Nanobody design against an S4 domain-containing protein

This site asks a binder to cover scattered nonpolar side chains while accommodating the arginines, lysines and acidic residues around them, across a surface of strands, loops and helix. The target is an RNA-binding S4 domain-containing protein from Alphaproteobacteria. All structures and binding outcomes here are computed, and none is measured in the lab.

Target sequence: MAGDEKASLRIDKWLWYARFFKTRSIASTVCNGGRVRIGGKAVSKASQLIKPDDVLTFTQGANIRVVKILALGSRRGPAPEARELYEDLAPIDNQKSPKAVPIGNTAVRDMGAGRPTKKDRRDIDKLREAD

Starting nanobody: QVQLVESGGGLVQAGGSLRLSCTASGYGFFVEIMAWYRQAPGKERELVAAIKVTGRTMYADSVKGRFTISRDNTKNTVSLQMDSLKPEDTAVYYCNANAILRSTFEEEEFWGQGTQVTVSS

Co-folded model of the target and the binder:
């Protein structure tokens, strides 16, 4: 069973395989510039390893992309092949909300002063890290 | 930048149901986590439920099984279906979002102005 089965891959290479960036050098620059997160945690190096089921958040042009890795891939293939490597969790439309201009005549002013408790912050942090 | 608009509060009898909704509006951001908190008079604000962009949820023990949080990622909308309401659920409910801003690529916390839920016996 001679397989080239990868358990992980460099994040810059994967971003290039998936066609989020035209060149691997651009992908590396984005990673090294702190514009990529894995599961909410900032990436410090373009060589950071990723694996299937990781959720990546990164900037691409004017947009933020959020994708779940489905496969590592073996090459930078054509666009249909590249789209099979991930699931898009944040379609671009949700970053450009429709203009909603509610004119509220109900004056519930900003009276909310309470901050989350320490316990609640830990619960939110656990949720953030769960993926 | 990011504005949260809540709706759906009101007065309901014990055992009844309400559905809260909250929409994050604006652009240049991504909402990673949406949550509902509540604050009764004289009490501290407490987390009720939260939902991540992946669909993963959490609930406070006091509402588990009665409340259901859901989100529509394409509209940046979070909803809280509140069933089997009790007088103890009476509070101002606040929408909360933890969003990553495109400009800074840093996570920021945003709050709605709150909507009153009153459950009479």
């Amino acid at each position: 069973m001679a397989g080239d089965e990868k358990a992980s891959l460099r994040i810059d290479k994967w971003l290039w395989y998936a066609r989020f960036f035209k060149t691997r050098s651009i992908a590396s620059t984005v990673c090294n510039g702190g514009r990529v997160r894995i599961g909410g945690k900032a990436v410090s190096k373009a060589s950071q390893l990723i694996k299937p089921d990781d959720v990546l958040t990164f900037t691409q042009g004017a947009n933020i992309r959020v994708v779940k890795i489905l496969a590592l891939g073996s090459r930078r293939g054509p666009a249909p092949e590249a789209r099979e490597l991930y699931e898009d969790l944040a379609p671009i439309d949700n970053q450009k909300s429709p203009k909603a201009v509610p004119i509220g005549n109900t004056a519930v002013r900003d009276m909310g002063a309470g901050r989350p408790t320490k316990k609640d912050r830990r619960d939110i942090d656990k949720l953030r890290e769960a993926d | 930048q990011v504005q949260l608009v809540e709706s759906g509060g009101g007065l309901v009898q014990a055992g009844g149901s309400l559905r809260l909704s909250c929409t994050a509006s604006g652009y240049g951001f991504f909402v990673e986590i949406m949550a509902w908190y509540r604050q009764a008079p004289g009490k501290e604000r407490e987390l009720v439920a939260a939902i991540k962009v992946t669909g993963r949820t959490m609930y406070a023990d006091s509402v588990k099984g009665r409340f259901t949080i859901s989100r529509d990622n394409t509209k940046n909308t979070v909803s809280l279906q509140m069933d089997s309401l009790k007088p103890e659920d009476t509070a101002v409910y606040y929408c909360n979002a933890n969003a990553i801003l495109r400009s800074t690529f840093e996570e920021e916390e945003f709050w709605g102005q709150g909507t009153q839920v009153t459950v009479s016996s």

Numbering runs sequentially along each chain, without an antibody numbering scheme. Changes are always to the binder, and each candidate is built from and compared with the current lead, initially the starting nanobody.

The first candidate changes V to W at position 53 in CDR2, and F to I at 105 and E to A at 106 in CDR3. V53 rests on target L89, E106 pairs with target R37, and F105 lies across target G34 to R37 and T57 to T59. The result is a large predicted loss for binding. No reliable pose emerges, so contacts cannot identify the cause.

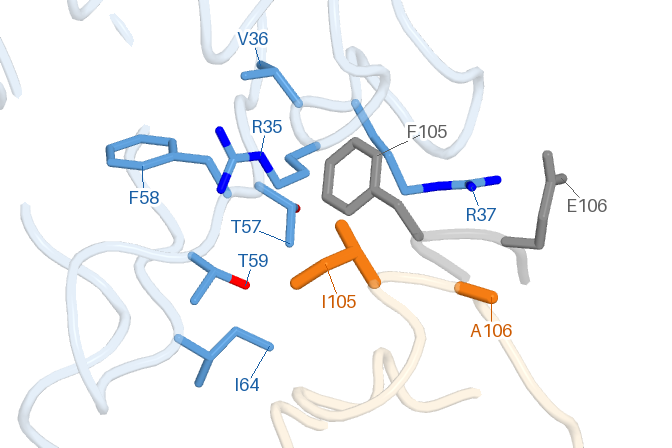
F to I at 105 and E to A at 106 near target R35 to R37 and T57 to T59, with old side chains gray, new ones orange and target residues blue. Only one of the repeated predictions is pictured each time, with dashes for its possible hydrogen bonds; the text goes by what most predictions agree on, which may be fewer bonds.

Next come M to I at position 58, which touches target D123 from CDR2, and F to A at 105 on the strand patch. Together they make predicted binding much weaker. The pose is again uncertain, though alanine would presumably leave the ring's space empty.

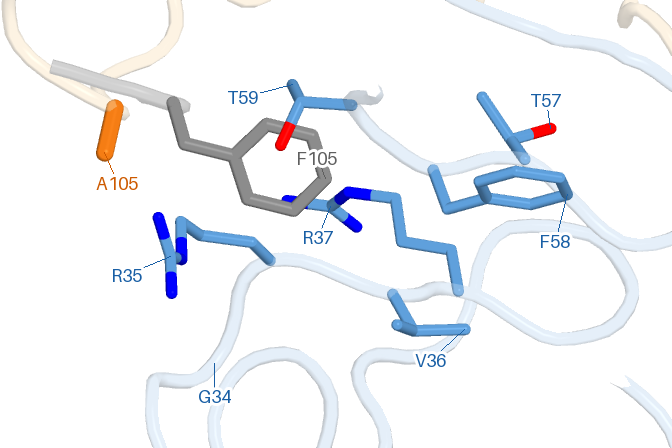
F to A at 105 beside target G34 to R37 and T57 to T59.

Another candidate changes R to L at position 56, T to S at 57 and F to Y at 105. Binder R56 contacts target L127 and A130, which leaves its neighbor T57 only grazing L127. The prediction is a large loss relative to the current lead, with no dependable pose. Tyrosine's hydroxyl may fit poorly, but the CDR2 changes could also be responsible.

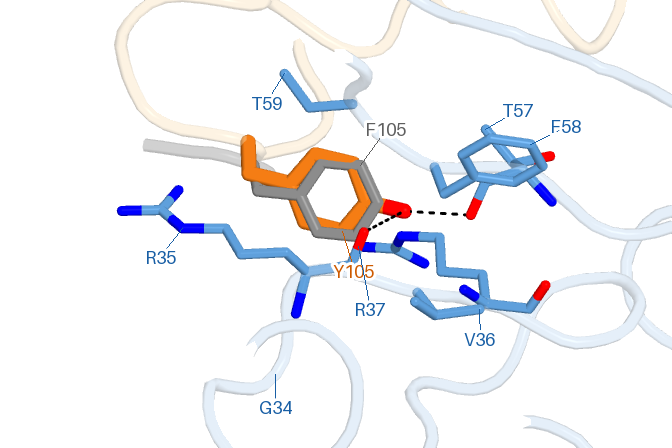
F to Y at 105 beside target G34 to R37 and T57 to T59.

T to G at position 54 and E to I at 107 now accompany M to I at 58. T54 hydrogen-bonds to target D131, and E107 forms a salt bridge with target R128. The combination is predicted to be about binding-neutral. I58 reaches target L127 as well as D123, and I107 lies against target R37 and R128, so added packing may offset the lost polar bonds. This also points to position 105 as the likelier problem in the second candidate.

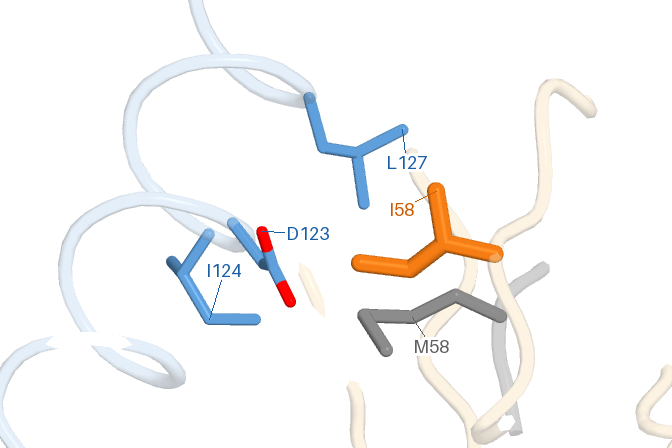
M to I at 58 beside target D123, I124 and L127.

Within CDR3, a candidate changes R to F at position 102, F to A at 105 and E to Y at 108. R102 touches target T59 and I64 and hydrogen-bonds to R35 and G61, while E108 has no lasting contact. Predicted binding is much weaker, and the pose is unresolved. The added rings apparently cannot stand in for F105.

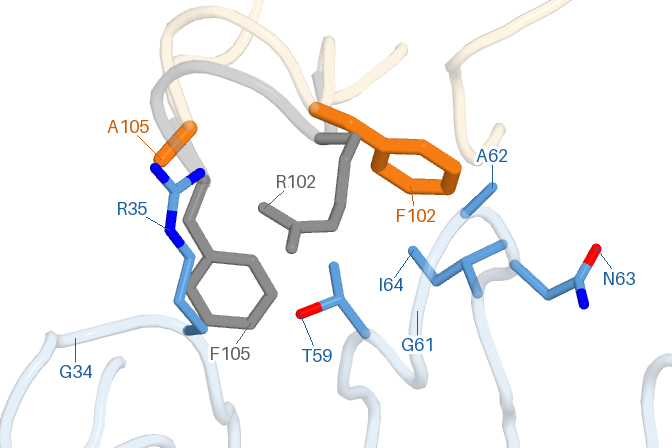
R to F at 102 and F to A at 105 near target R35, T59, G61 and I64.

The next changes are E to R at position 32 in CDR1, T to N at 104 and F to I at 105. E32 brushes target G40 and R128, and T104 brushes target R35. The modelled result falls far below the current lead. Without a trustworthy pose, both charge repulsion near R128 and loss of the ring remain possible reasons.

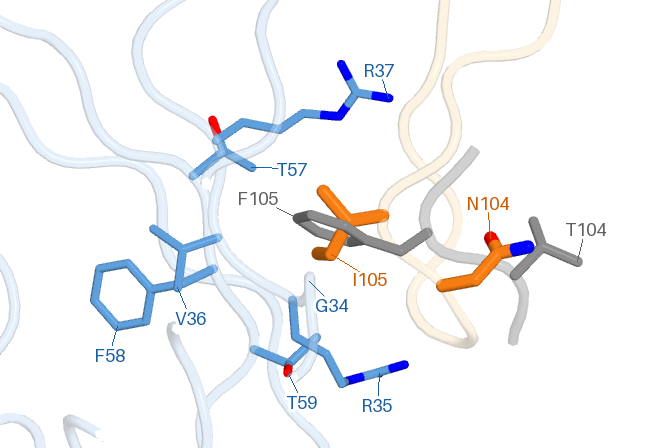
F to I at 105 and T to N at 104 beside target G34 to R37 and T57 to T59.

I to E at position 33 comes with S to D at 103 and F to L at 105. I33 sits against target I124, L127 and R128, while S103 skims target R35. This is a large computed loss, with no settled pose. Leucine may be a poor substitute for a flat ring, and E33 would put a charge against nonpolar side chains.

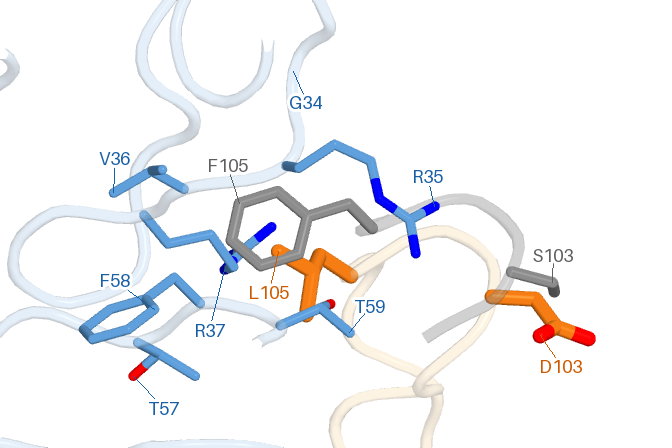
F to L at 105 and S to D at 103 beside target G34 to R37 and T57 to T59.

Another candidate changes G to Q at position 28, I to G at 51 and S to Y at 103, residues that only graze target Q95, L127 and R35 respectively. Predicted binding is weaker. Q28 now brushes target A62 to I64, and the other contacts stay marginal, which does not explain the drop. Glycine at 51 may loosen the support for CDR2.

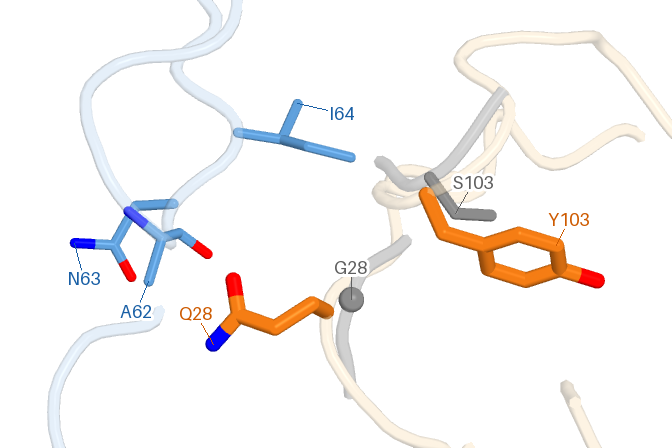
G to Q at 28 and S to Y at 103, with the old binder laid onto the new pose and target A62 to I64 drawn.

I to S at position 33, V to L at 53 and I to V at 100 alter residues that lie against the target's I124 to R128 stretch, L89 and R37 respectively. The prediction is a loss relative to the current lead. The pose is uncertain, but smaller side chains at 33 and 100 plausibly give up nonpolar packing.

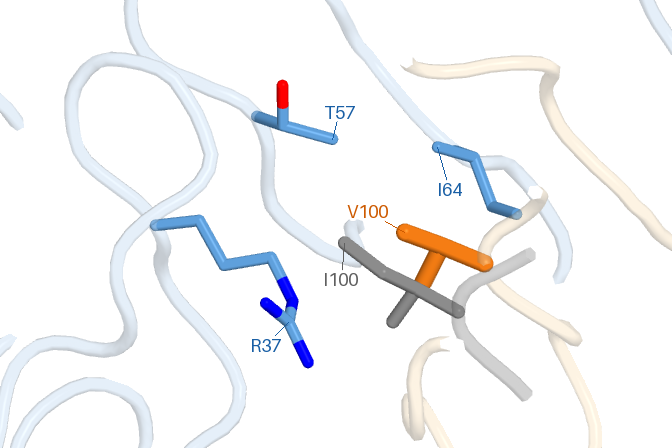
I to V at 100 near target R37, T57 and I64.

M to I at position 58 returns with S to R at 103 and E to L at 107, replacing residues that meet target D123, R35 and R128 respectively. This is a predicted gain and becomes the current lead. I58 adds target L127, L107 lies along target R37 and R128, and the backbone of R103 takes over the bond to target R35 from binder R102, which no longer crowds R35 with like charge. Better packing and less repulsion may both help. The earlier tie also contained I58, so that change alone may not be enough.

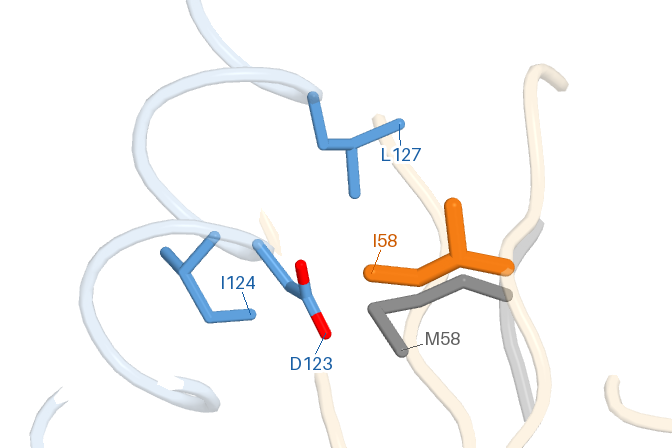
M to I at 58 against target D123, I124 and L127.

From this lead come I to L at position 58, R to S at 103 and L to I at 107, altering the contacts just described. Predicted binding is weaker. L58 loses target L127, the R35 bond returns to binder R102, and I107 keeps the same partners. Isoleucine's branching may suit position 58, though the reversion at 103 could matter as much.

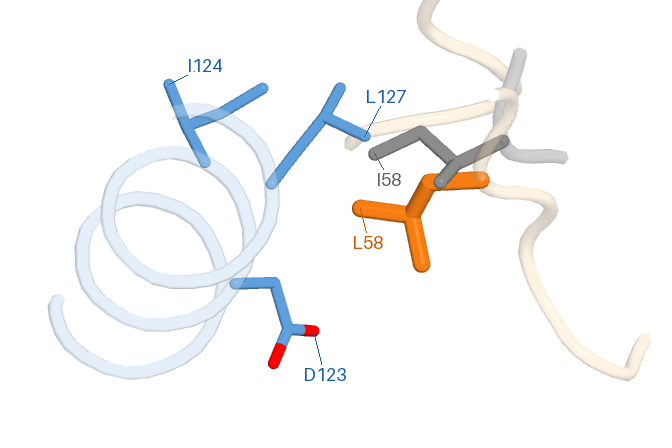
I to L at 58 beside target D123, I124 and L127.

The next candidate changes K to I at position 52, R to K at 56 and F to G at 110. K52 and R56 both touch target L127 and D131, K52 also bonds to target backbone, and F110 contacts target A107. The computed result is a gain over the current lead, and all three changes carry forward. I52 keeps the packing on L127 and R128, K56 retains a salt bridge to D131 and bonds to the backbone of target K126 and E129, and G110 has no stable contact. Removing a positive charge beside R128 may contribute.

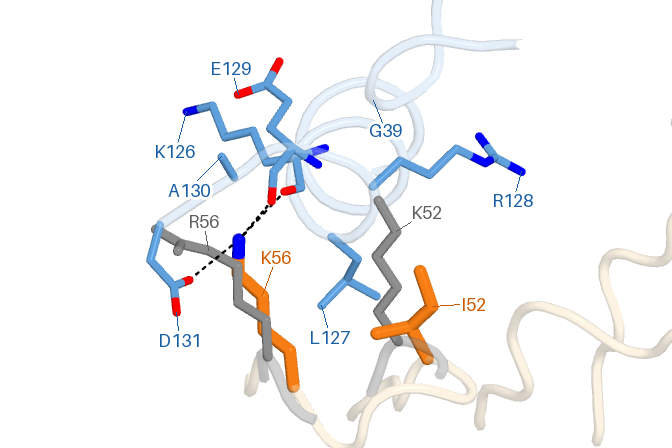
R to K at 56 and K to I at 52 beside target K126 to D131.

N to Q at position 98 and A to V at 99 alter the base of CDR3, where N98 just reaches target R128 and A99 has no regular partner. The pair is a predicted gain and becomes the current lead. Q98 hydrogen-bonds to R128, probably thanks to its extra length. V99 still makes no lasting contact but might brace the loop.

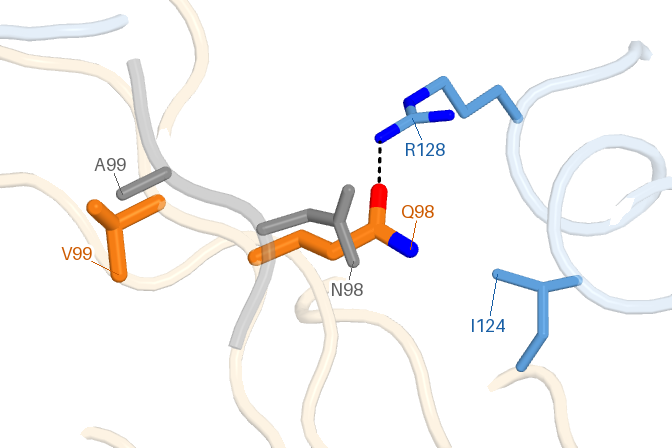
N to Q at 98 and A to V at 99, with target I124 and R128.

T to Q at position 104 and F to Q at 105 replace a light touch on target R35 and the ring on the strand patch. Predicted binding is much weaker. The pose shifts, Q104 makes no steady contact, and Q105 hydrogen-bonds to target R35, R37 and T59 but loses the packing on V36, T57 and I64. Polar bonds seem a poor trade for that broad coverage.

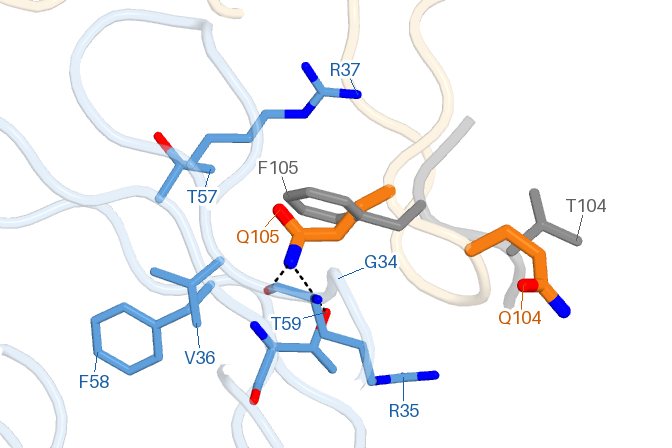
F to Q at 105 and T to Q at 104 beside target G34 to R37 and T57 to T59.

Another candidate changes I to S at position 52, K to T at 56 and L to I at 107. I52 covers target L127 and R128, K56 pairs with target D131, and L107 now only skims target R37 and R128. The prediction is a loss relative to the current lead. S52 and T56 hydrogen-bond to D131 and I107 rests on R128, but the salt bridge, the lysine's backbone bonds and the packing of 52 on R128 disappear. The shorter side chains probably cover this helix end less well.

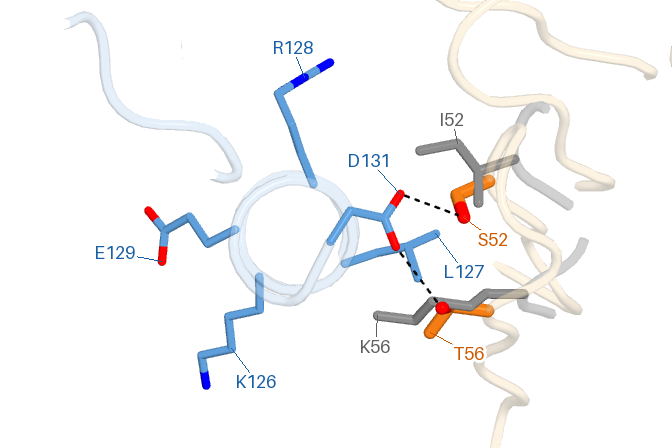
K to T at 56 and I to S at 52 beside target K126 to E129 and D131.

The best design overall is the lead reached with the changes at 98 and 99. It carries I52, K56, I58, Q98, V99, R103, L107 and G110, has a confidently modelled interface, and is predicted to bind far better than the start.

Final nanobody: QVQLVESGGGLVQAGGSLRLSCTASGYGFFVEIMAWYRQAPGKERELVAAIIVTGKTIYADSVKGRFTISRDNTKNTVSLQMDSLKPEDTAVYYCNAQVILRRTFELEEGWGQGTQVTVSS

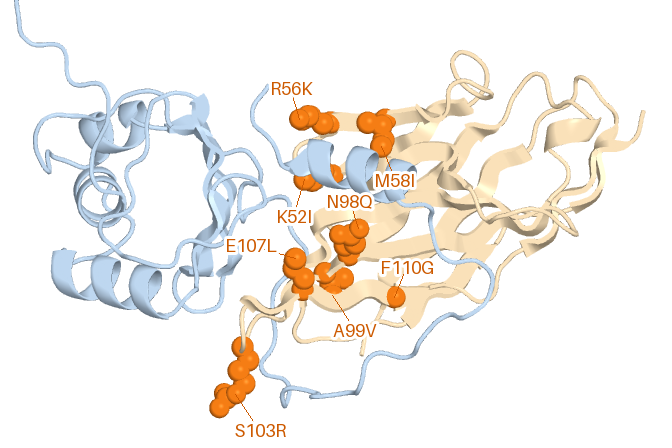
The final complex, with the target pale blue, the binder pale orange and side chains that differ from the start as orange spheres.

The predictions favor phenylalanine at binder position 105, across target R35 to R37, T57, F58 and I64. Every candidate replacing it fares far worse, although none changes it alone. Along the target helix from D123 to R128, they favor isoleucines at binder 33, 52 and 58, with glutamine at 98 bonding to target R128 and lysine at 56 reaching target D131. Arginine at 103 and leucine at 107 belong to the favored combination, with their separate effects unknown. Binder F30 on target I64 and V66, and framework Y37, R45, L47 and W111 on target G114 to I124, persist in the models but are untested. The predictions argue against replacing the ring at 105 or trading nonpolar coverage for small or polar side chains, even when these add hydrogen bonds.